# Designing a minibinder against a PARP-type domain

The target, a PARP-type domain-containing protein from a Candidatus Rokubacteria bacterium, poses a problem of mixed chemistry. Its site combines hydrophobic side chains and exposed backbone on strands with acidic, basic and amide groups on the adjoining helix and loops. A binder has to cover the greasy surface without stranding the polar groups around it.

Target sequence: MDEDVARQLIHQKLHEGRLPRSRAVDIWVAPGDGQVCDGCGTAIARKQQIVWGIATRDRTSLQFHEDCFQIWDAERLVLAPREPDGGKSPA

Starting 65-residue minibinder: SPFYLKGLSSRQLREASREAAREYPDTRLGRRLAAALEAGDEDDYKYWLVKIYLNYGFPPSFLRQ

This is the structural model for those sequences.
Amino acid sequence: MDEDVARQLIHQKLHEGRLPRSRAVDIWVAPGDGQVCDGCGTAIARKQQIVWGIATRDRTSLQFHEDCFQIWDAERLVLAPREPDGGKSPA
Amino acid sequence: SPFYLKGLSSRQLREASREAAREYPDTRLGRRLAAALEAGDEDDYKYWLVKIYLNYGFPPSFLRQ
């Protein structure tokens, strides 16, 4: 998948709330076995790596190509959740 | 299975994280990993360890059983 196309798909999914914006925990990496990437929607082949995790706030199970994980992880920060003003804004 | 972080003990994960931080001490990722280790936040240093492996490659010793 072209990186630019994957980024646009992931960005759109984040904007629509179809991907979580919280950080992944319980992360592990393994060879793919045909799982569908939650980022780009295409299969993760046996010669590729799958990055699996659980989004902290949503407890959502996630699976990505390596590149799609990196894109999602970066893009979710750009769309960081709006939180009520809690009085803390560290510089 | 060669590349599973799943099933590593907390000790094994911390040791792998310390090794990675020593290997990349003058990088942004390495400094963040080191800070997470100092804070004792296992989820945080596991996260930065994965980022290091994805950016710099998995160590050969990690592939051995």
């Amino acid at each position: 998948m072209d990186e630019d196309v994957a980024r646009q798909l992931i960005h759109q999914k984040l904007h629509e709330g179809r991907l979580p914006r919280s950080r992944a925990v319980d992360i592990w990496v393994a060879p793919g076995d045909g799982q569908v990437c939650d980022g780009c929607g295409t299969a993760i082949a046996r010669k590729q790596q799958i990055v699996w995790g659980i989004a902290t706030r949503d407890r959502t199970s996630l699976q990505f190509h390596e590149d799609c994980f990196q894109i999602w992880d970066a893009e979710r920060l750009v769309l960081a959740p709006r939180e009520p003003d809690g009085g803390k804004s560290p510089a | 299975s060669p590349f599973y972080l799943k099933g590593l003990s907390s000790r094994q994960l911390r040791e792998a994280s310390r090794e990675a931080a020593r290997e990349y001490p003058d990088t942004r990722l390495g400094r963040r990993l080191a800070a997470a280790l100092e804070a004792g936040d296992e989820d945080d240093y596991k996260y930065w360890l994965v980022k290091i492996y994805l950016n710099y490659g998995f160590p050969p010793s990690f592939l051995r059983q």

All structures and binding effects described here are computed predictions rather than measurements. The starting binder lays helix 3 across the site, while its loop residues Y4, L5 and K6 rest against target W28 and A30. Each variant is made from the current lead, initially this starting design. Mutated positions always belong to the binder.

## 1. D43A and Y47M

In helix 3, D43 touches target V25 near the like-charged D26. Y47 lies against target R23, I27 and D73, hydrogen-bonding to D73. Predicted binding versus the current lead: weaker. The variant has no reliable pose. Losing the tyrosine plausibly outweighs any relief of charge repulsion, though the two effects are not separated.

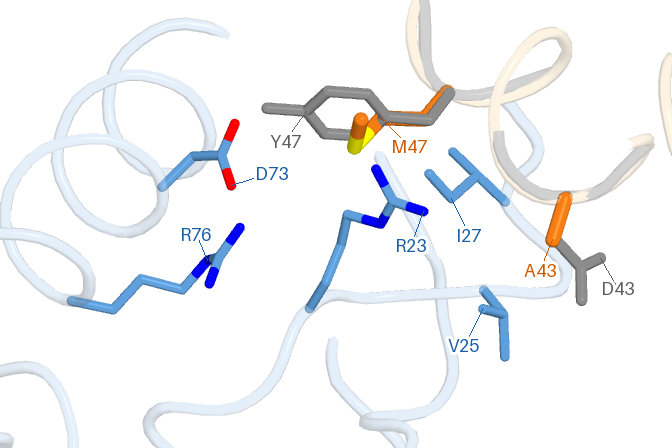
Y47M and D43A laid onto the earlier pose near target R23, V25, I27 and D73, with old side chains gray, new ones orange and target residues blue. The close-ups each come from a single predicted structure, whose polar contacts are dashed; the text follows the consensus of the predictions, so the two can differ.

## 2. K6A and F58Y

Both positions sit in loops: K6 rests on target W28, and F58 has no consistent partner. With these mutations in place, the binder is predicted to bind about as before. A6 still touches W28 and Y58 makes no lasting contact, suggesting that neither the lysine charge nor the added hydroxyl matters much.

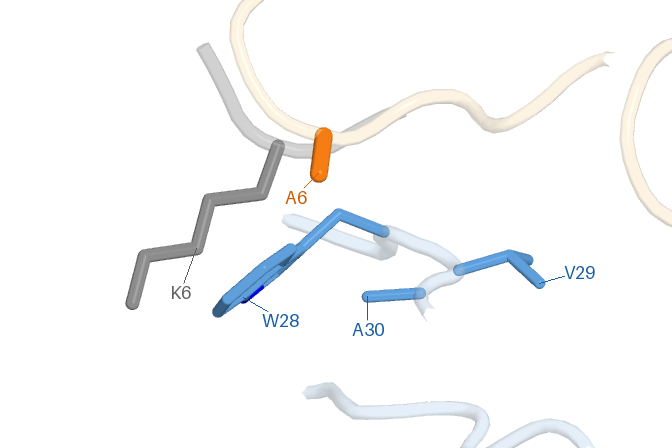
K6A near target W28, V29 and A30, with the old binder laid onto the new pose.

## 3. K46R

K46, in helix 3, touches target I27 and hydrogen-bonds to its backbone. Relative to the current lead, K46R makes the modelled interaction stronger. Arginine keeps both contacts and also lies against target D26. Its broad, positive guanidinium group probably suits a backbone site flanked by an acid. K46R is carried forward.

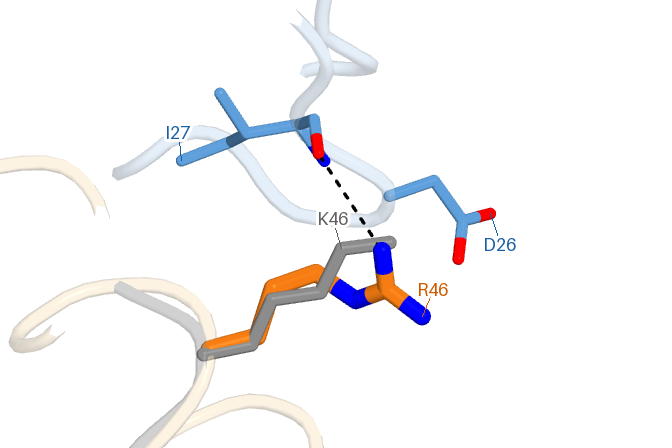
K46R beside target D26 and I27.

## 4. Y47R

Y47 spans target R23, I27 and D73 and hydrogen-bonds to the last. The Y47R variant's predicted binding falls far short of the current lead's. No dependable pose emerges. Arginine could in principle pair with D73, but it likely covers I27 poorly and brings positive charge close to R23.

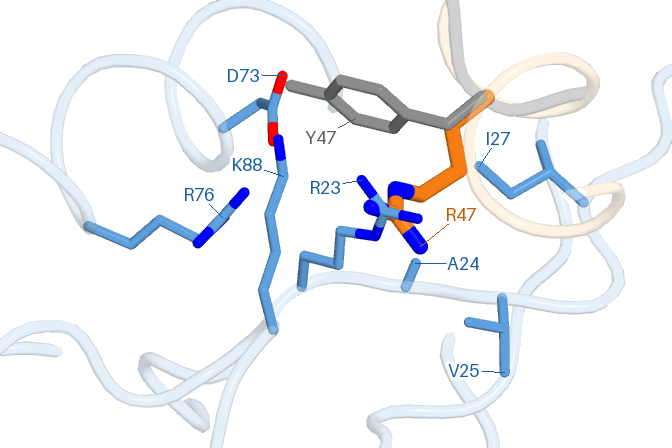
Y47R laid onto the earlier pose among target R23, I27, D73 and R76.

## 5. L54I

L54, in helix 3, nestles among target V51, E66, F69 and Q70. Computed binding for L54I versus the current lead: much weaker. The binder's placement becomes uncertain. The two residues are isomers, so shape is the likely issue: isoleucine branches closer to the backbone and is less comfortable in a helix.

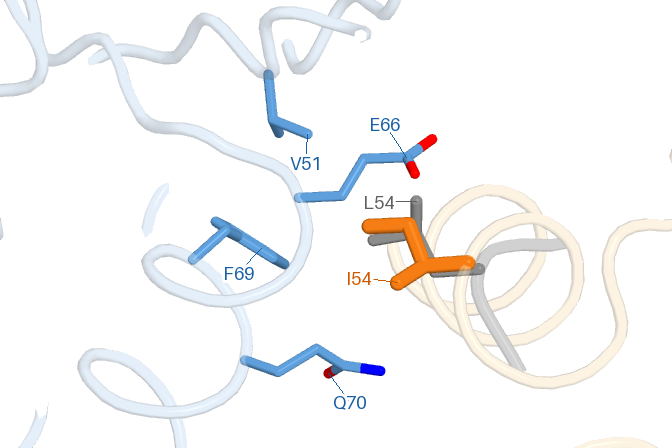
L54I with target V51, E66, F69 and Q70.

## 6. L54F

The same leucine, against target V51, E66, F69 and Q70, becomes phenylalanine. With L54F in place, the binder is expected to bind more loosely. Its new contacts cannot be assigned reliably. A rigid aromatic ring is still hydrophobic, but may be too bulky for this spot.

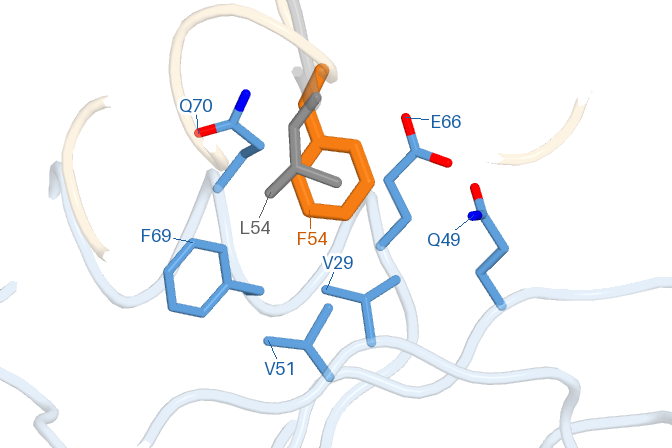
L54F with target V29, Q49, V51, E66, F69 and Q70.

## 7. K6R and Y47N

K6 touches target W28, while Y47 meets target R23, I27 and D73. Relative to the current lead, the pair makes the predicted interaction much weaker. The complex has no well-defined arrangement. Asparagine seems too short and polar to replace the tyrosine, although K6R may contribute to the loss.

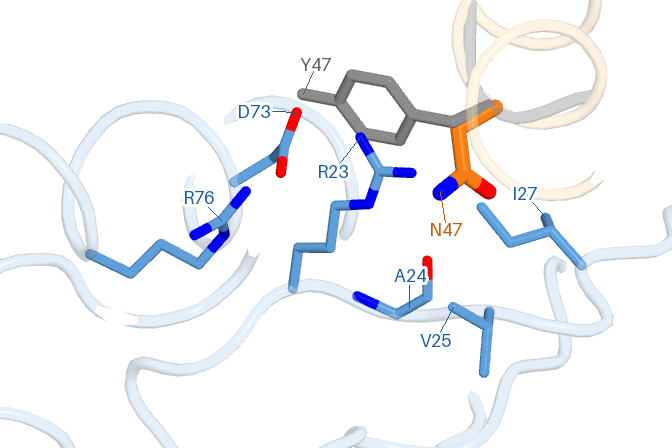
Y47N laid onto the earlier pose near target R23, I27 and D73.

## 8. K6A

The loop lysine resting on target W28 now changes alone. The K6A variant's computed binding roughly parallels that of the current lead. Alanine preserves the W28 contact, which therefore probably depends on atoms near the backbone more than on the charged tip. The lead retains K6.

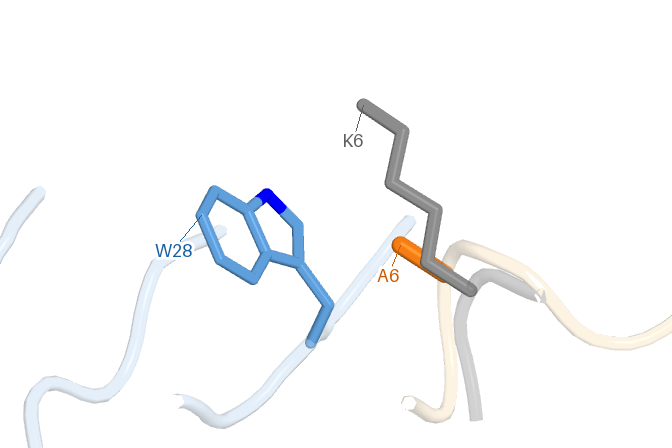
K6A beside target W28.

## 9. P59I

P59 lies in the loop after helix 3, with no persistent target contact. Predicted binding for P59I versus the current lead: stronger. I59 has no steady partner either, but binder Y53 gains a hydrogen bond to target Q49, while binder F58 loses a contact it makes with target V29 in the preceding lead. Removing proline's backbone constraint may let nearby residues settle differently. P59I is carried forward.

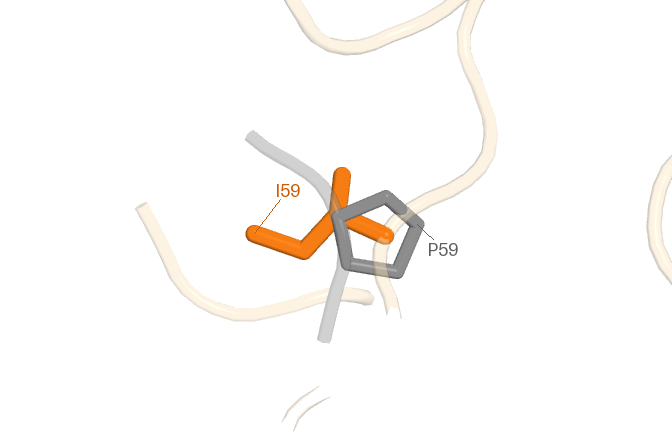
P59I, with no target residue near enough to be drawn.

## 10. V50L and Y53K

In helix 3, V50 touches target I27, and Y53 leans on and hydrogen-bonds to target Q49. With both mutations made, the binder is predicted to bind more tightly. L50 reaches target F69 as well as I27, and K53 keeps the Q49 hydrogen bond while adding a salt bridge to target E66. Either the wider hydrophobic contact or the charge pairing could be responsible. Both mutations are carried forward.

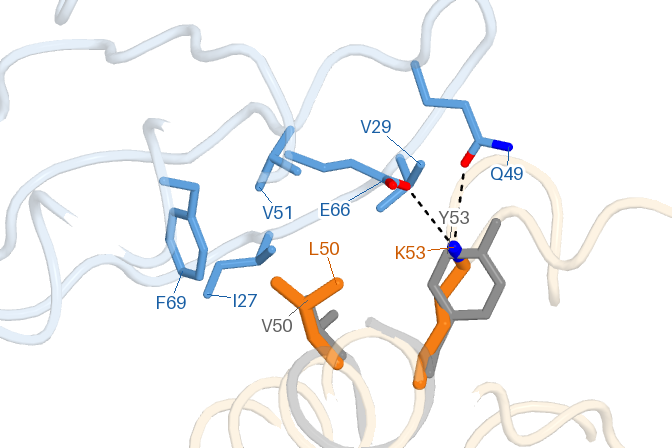
V50L and Y53K with target I27, Q49, E66 and F69.

## 11. K6R and L54P

K6 lies on target W28, and L54 against target E66, F69 and Q70. Relative to the current lead, these mutations make the modelled interaction far weaker. No trustworthy pose results. Proline lacks the backbone NH needed for helical hydrogen bonding, so distortion of helix 3 is a likely cause, though it is not isolated from K6R.

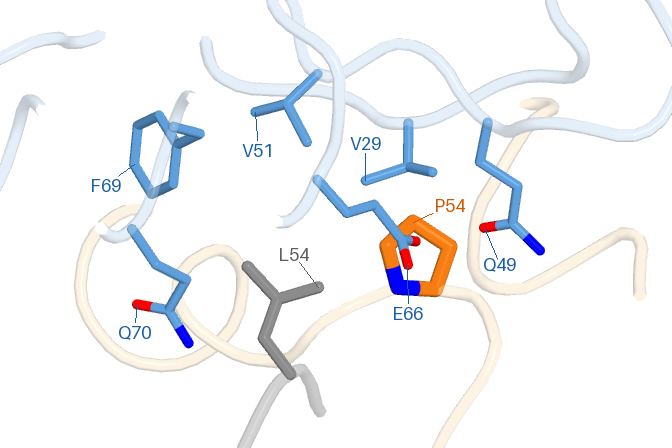
L54P laid onto the earlier pose near target V51, E66, F69 and Q70.

## 12. Y47D

Y47 covers target R23 and I27 and hydrogen-bonds to target D73. In predicted binding, Y47D greatly underperforms the current lead. The bound geometry is unresolved. Aspartate removes the ring and would put negative charge near D73, probably replacing a hydrogen bond with repulsion.

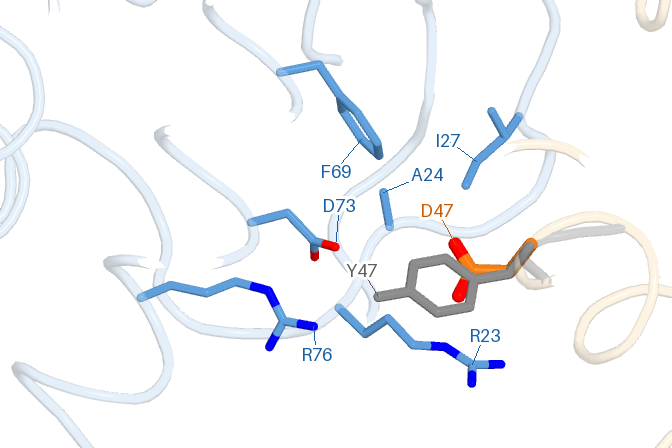
Y47D laid onto the earlier pose near target R23, I27, F69 and D73.

## 13. K6M and N55Y

K6 contacts target W28, whereas N55, in helix 3, only grazes target Q70. Computed binding versus the current lead: much weaker. There are no reliable new contacts to explain this. Since position 6 tolerates alanine, crowding by Y55 is a reasonable suspicion, but neither mutation is tested alone.

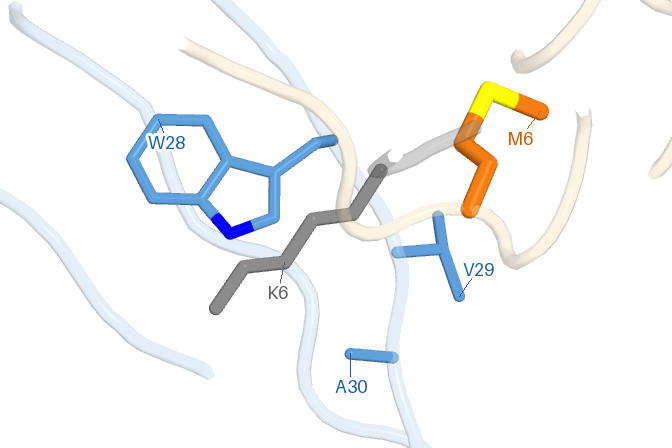
K6M with target W28, V29 and A30.

## 14. D44G

D44, in helix 3, forms a salt bridge with target R23. Once it becomes glycine, the binder is expected to hold the target more loosely. G44 has no lasting target contact. The missing charge pair is the simplest explanation, and glycine's flexibility may also destabilize the helix.

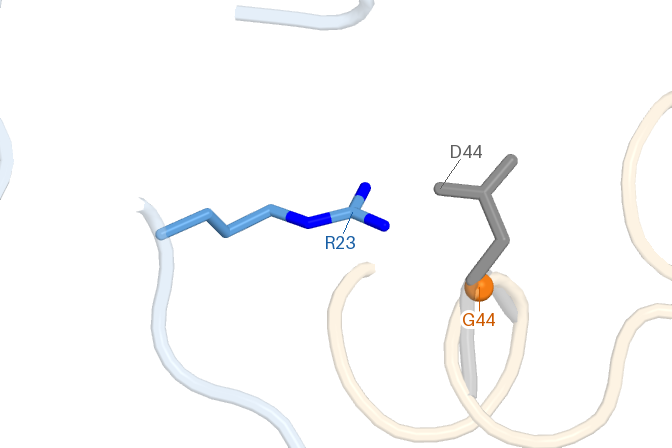
D44G beside target R23.

## 15. K6M and K51N

K6 touches target W28. K51, in helix 3, hydrogen-bonds to target Q70 and forms a salt bridge with target D73. Relative to the current lead, the pair makes the predicted interaction far weaker. The binder cannot be placed with confidence. Short, neutral asparagine is unlikely to bridge both partners, but K6M, shared with variant 13, could also be to blame.

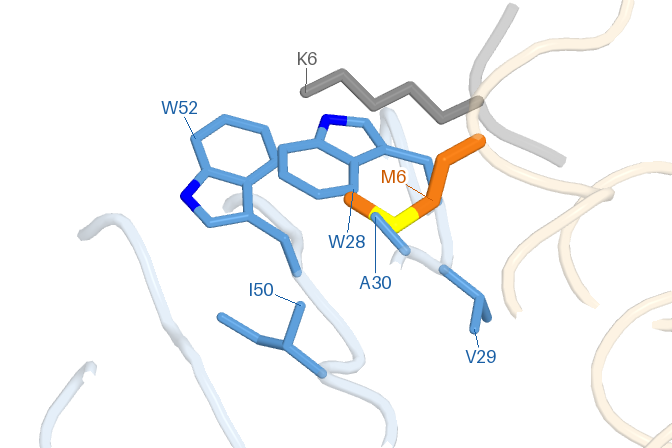
K6M laid onto the earlier pose near target W28, V29, A30 and W52.

## 16. Y47F and L50N

Y47 contacts target R23 and I27 and hydrogen-bonds to D73, while L50 covers target I27 and F69. This variant's modelled binding trails the current lead's by a wide margin. No clear pose is found. Phenylalanine lacks the hydroxyl for D73, and asparagine would press a polar amide onto a hydrophobic patch; either or both could account for the drop.

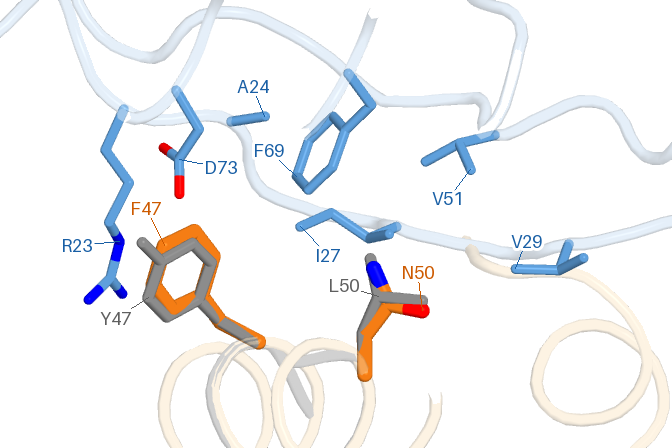
Y47F and L50N laid onto the earlier pose near target R23, I27, F69 and D73.

## 17. R28E and L50V

Binder R28, in helix 2, has no regular target contact. L50, touching target I27 and F69, returns to valine. Predicted binding versus the current lead: much stronger. E28 also lacks a steady partner, V50 touches only I27, and binder K53 gains contact with target V29.

These contacts do not readily explain so large a gain. The smaller valine may let helix 3 seat better, or the charge reversal may act through the binder's fold or longer-range electrostatics. Both mutations are carried forward.

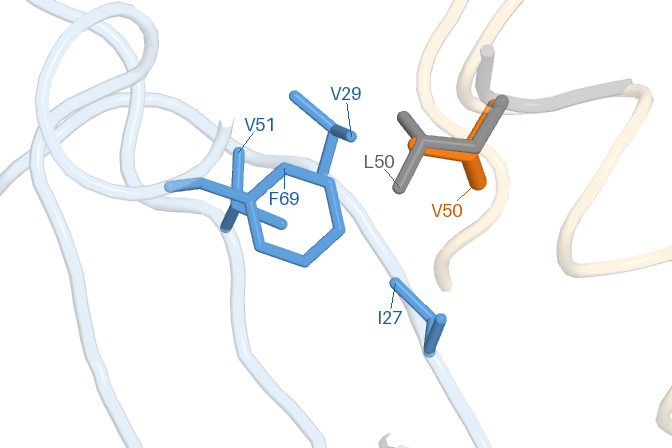
L50V with target I27, V29, V51 and F69.

## 18. L54I

In the updated lead, L54 still meets target E66, F69 and Q70. With L54I introduced, the binder is predicted to bind more loosely. Isoleucine touches the same three residues, and hydrogen bonds appear between binder D43 and the target D26 backbone, and between binder N55 and target Q70. The added bonds do not translate into a gain, which suggests, as in variant 5, that leucine's shape matters.

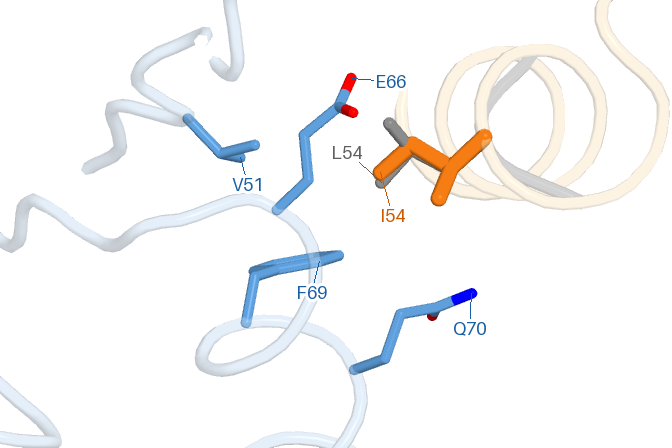
L54I among target V51, E66, F69 and Q70.

## 19. Y47R

Y47 now lies against target I27 and D73, still hydrogen-bonded to D73. The Y47R variant's computed binding falls far below that of the current lead. As in variant 4, the pose is uncertain. The intervening mutations apparently cannot compensate for losing the tyrosine's ring and hydroxyl.

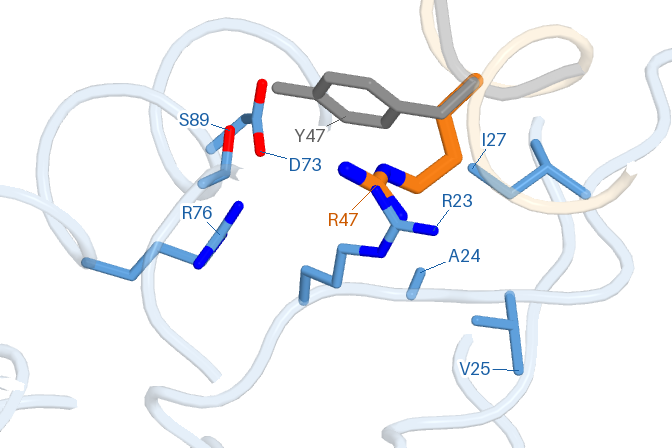
Y47R laid onto the earlier pose near target R23, I27, D73 and R76.

## The final design and what the target wants

The best design overall is variant 17, which differs from the start by R28E, K46R, Y53K and P59I. It is predicted to bind much more strongly than the starting design, with a confidently modelled interface.

Final sequence: SPFYLKGLSSRQLREASREAAREYPDTELGRRLAAALEAGDEDDYRYWLVKIKLNYGFIPSFLRQ

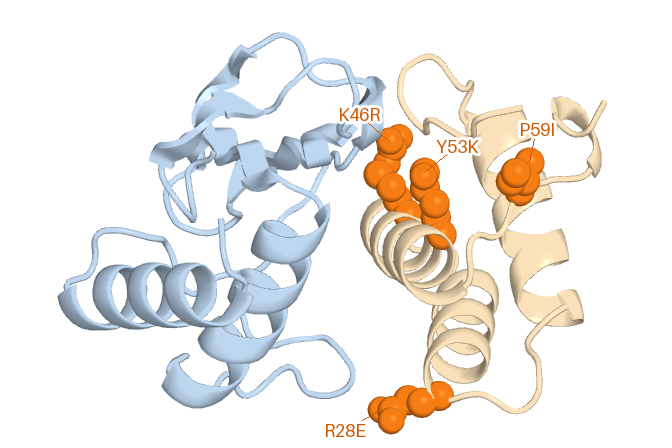
The whole final complex, with the target pale blue, the binder pale orange and side chains that differ from the start as orange spheres.

The predictions favor a helix with a closely fitted hydrophobic center: tyrosine at binder position 47 to cover target I27 and hydrogen-bond to D73, an aliphatic residue at 50 (valine in the best design) over I27, and leucine at 54 against target E66, F69 and Q70.

Around that center, they favor complementary polar groups. Binder D44 pairs with target R23, and R46 engages target D26 and the I27 backbone. Binder K51 bridges target Q70 and D73, and K53 reaches target V29 and Q49, though neither lysine is tested alone. In the loops, binder Y4, L5 and K6 cover the target strand from W28 to P31, with alanine tolerated at 6, and binder D41 pairs with target K88. Away from direct contact, isoleucine is preferred to proline at 59, while support for E28 comes only together with L50V.

The predictions argue against arginine or aspartate at 47, isoleucine or phenylalanine at 54, and glycine at 44. Other replacements tried at 47, along with L50N, K51N, L54P and N55Y, also look unfavorable, but appear only in double mutants, where the accompanying mutation may share the cost.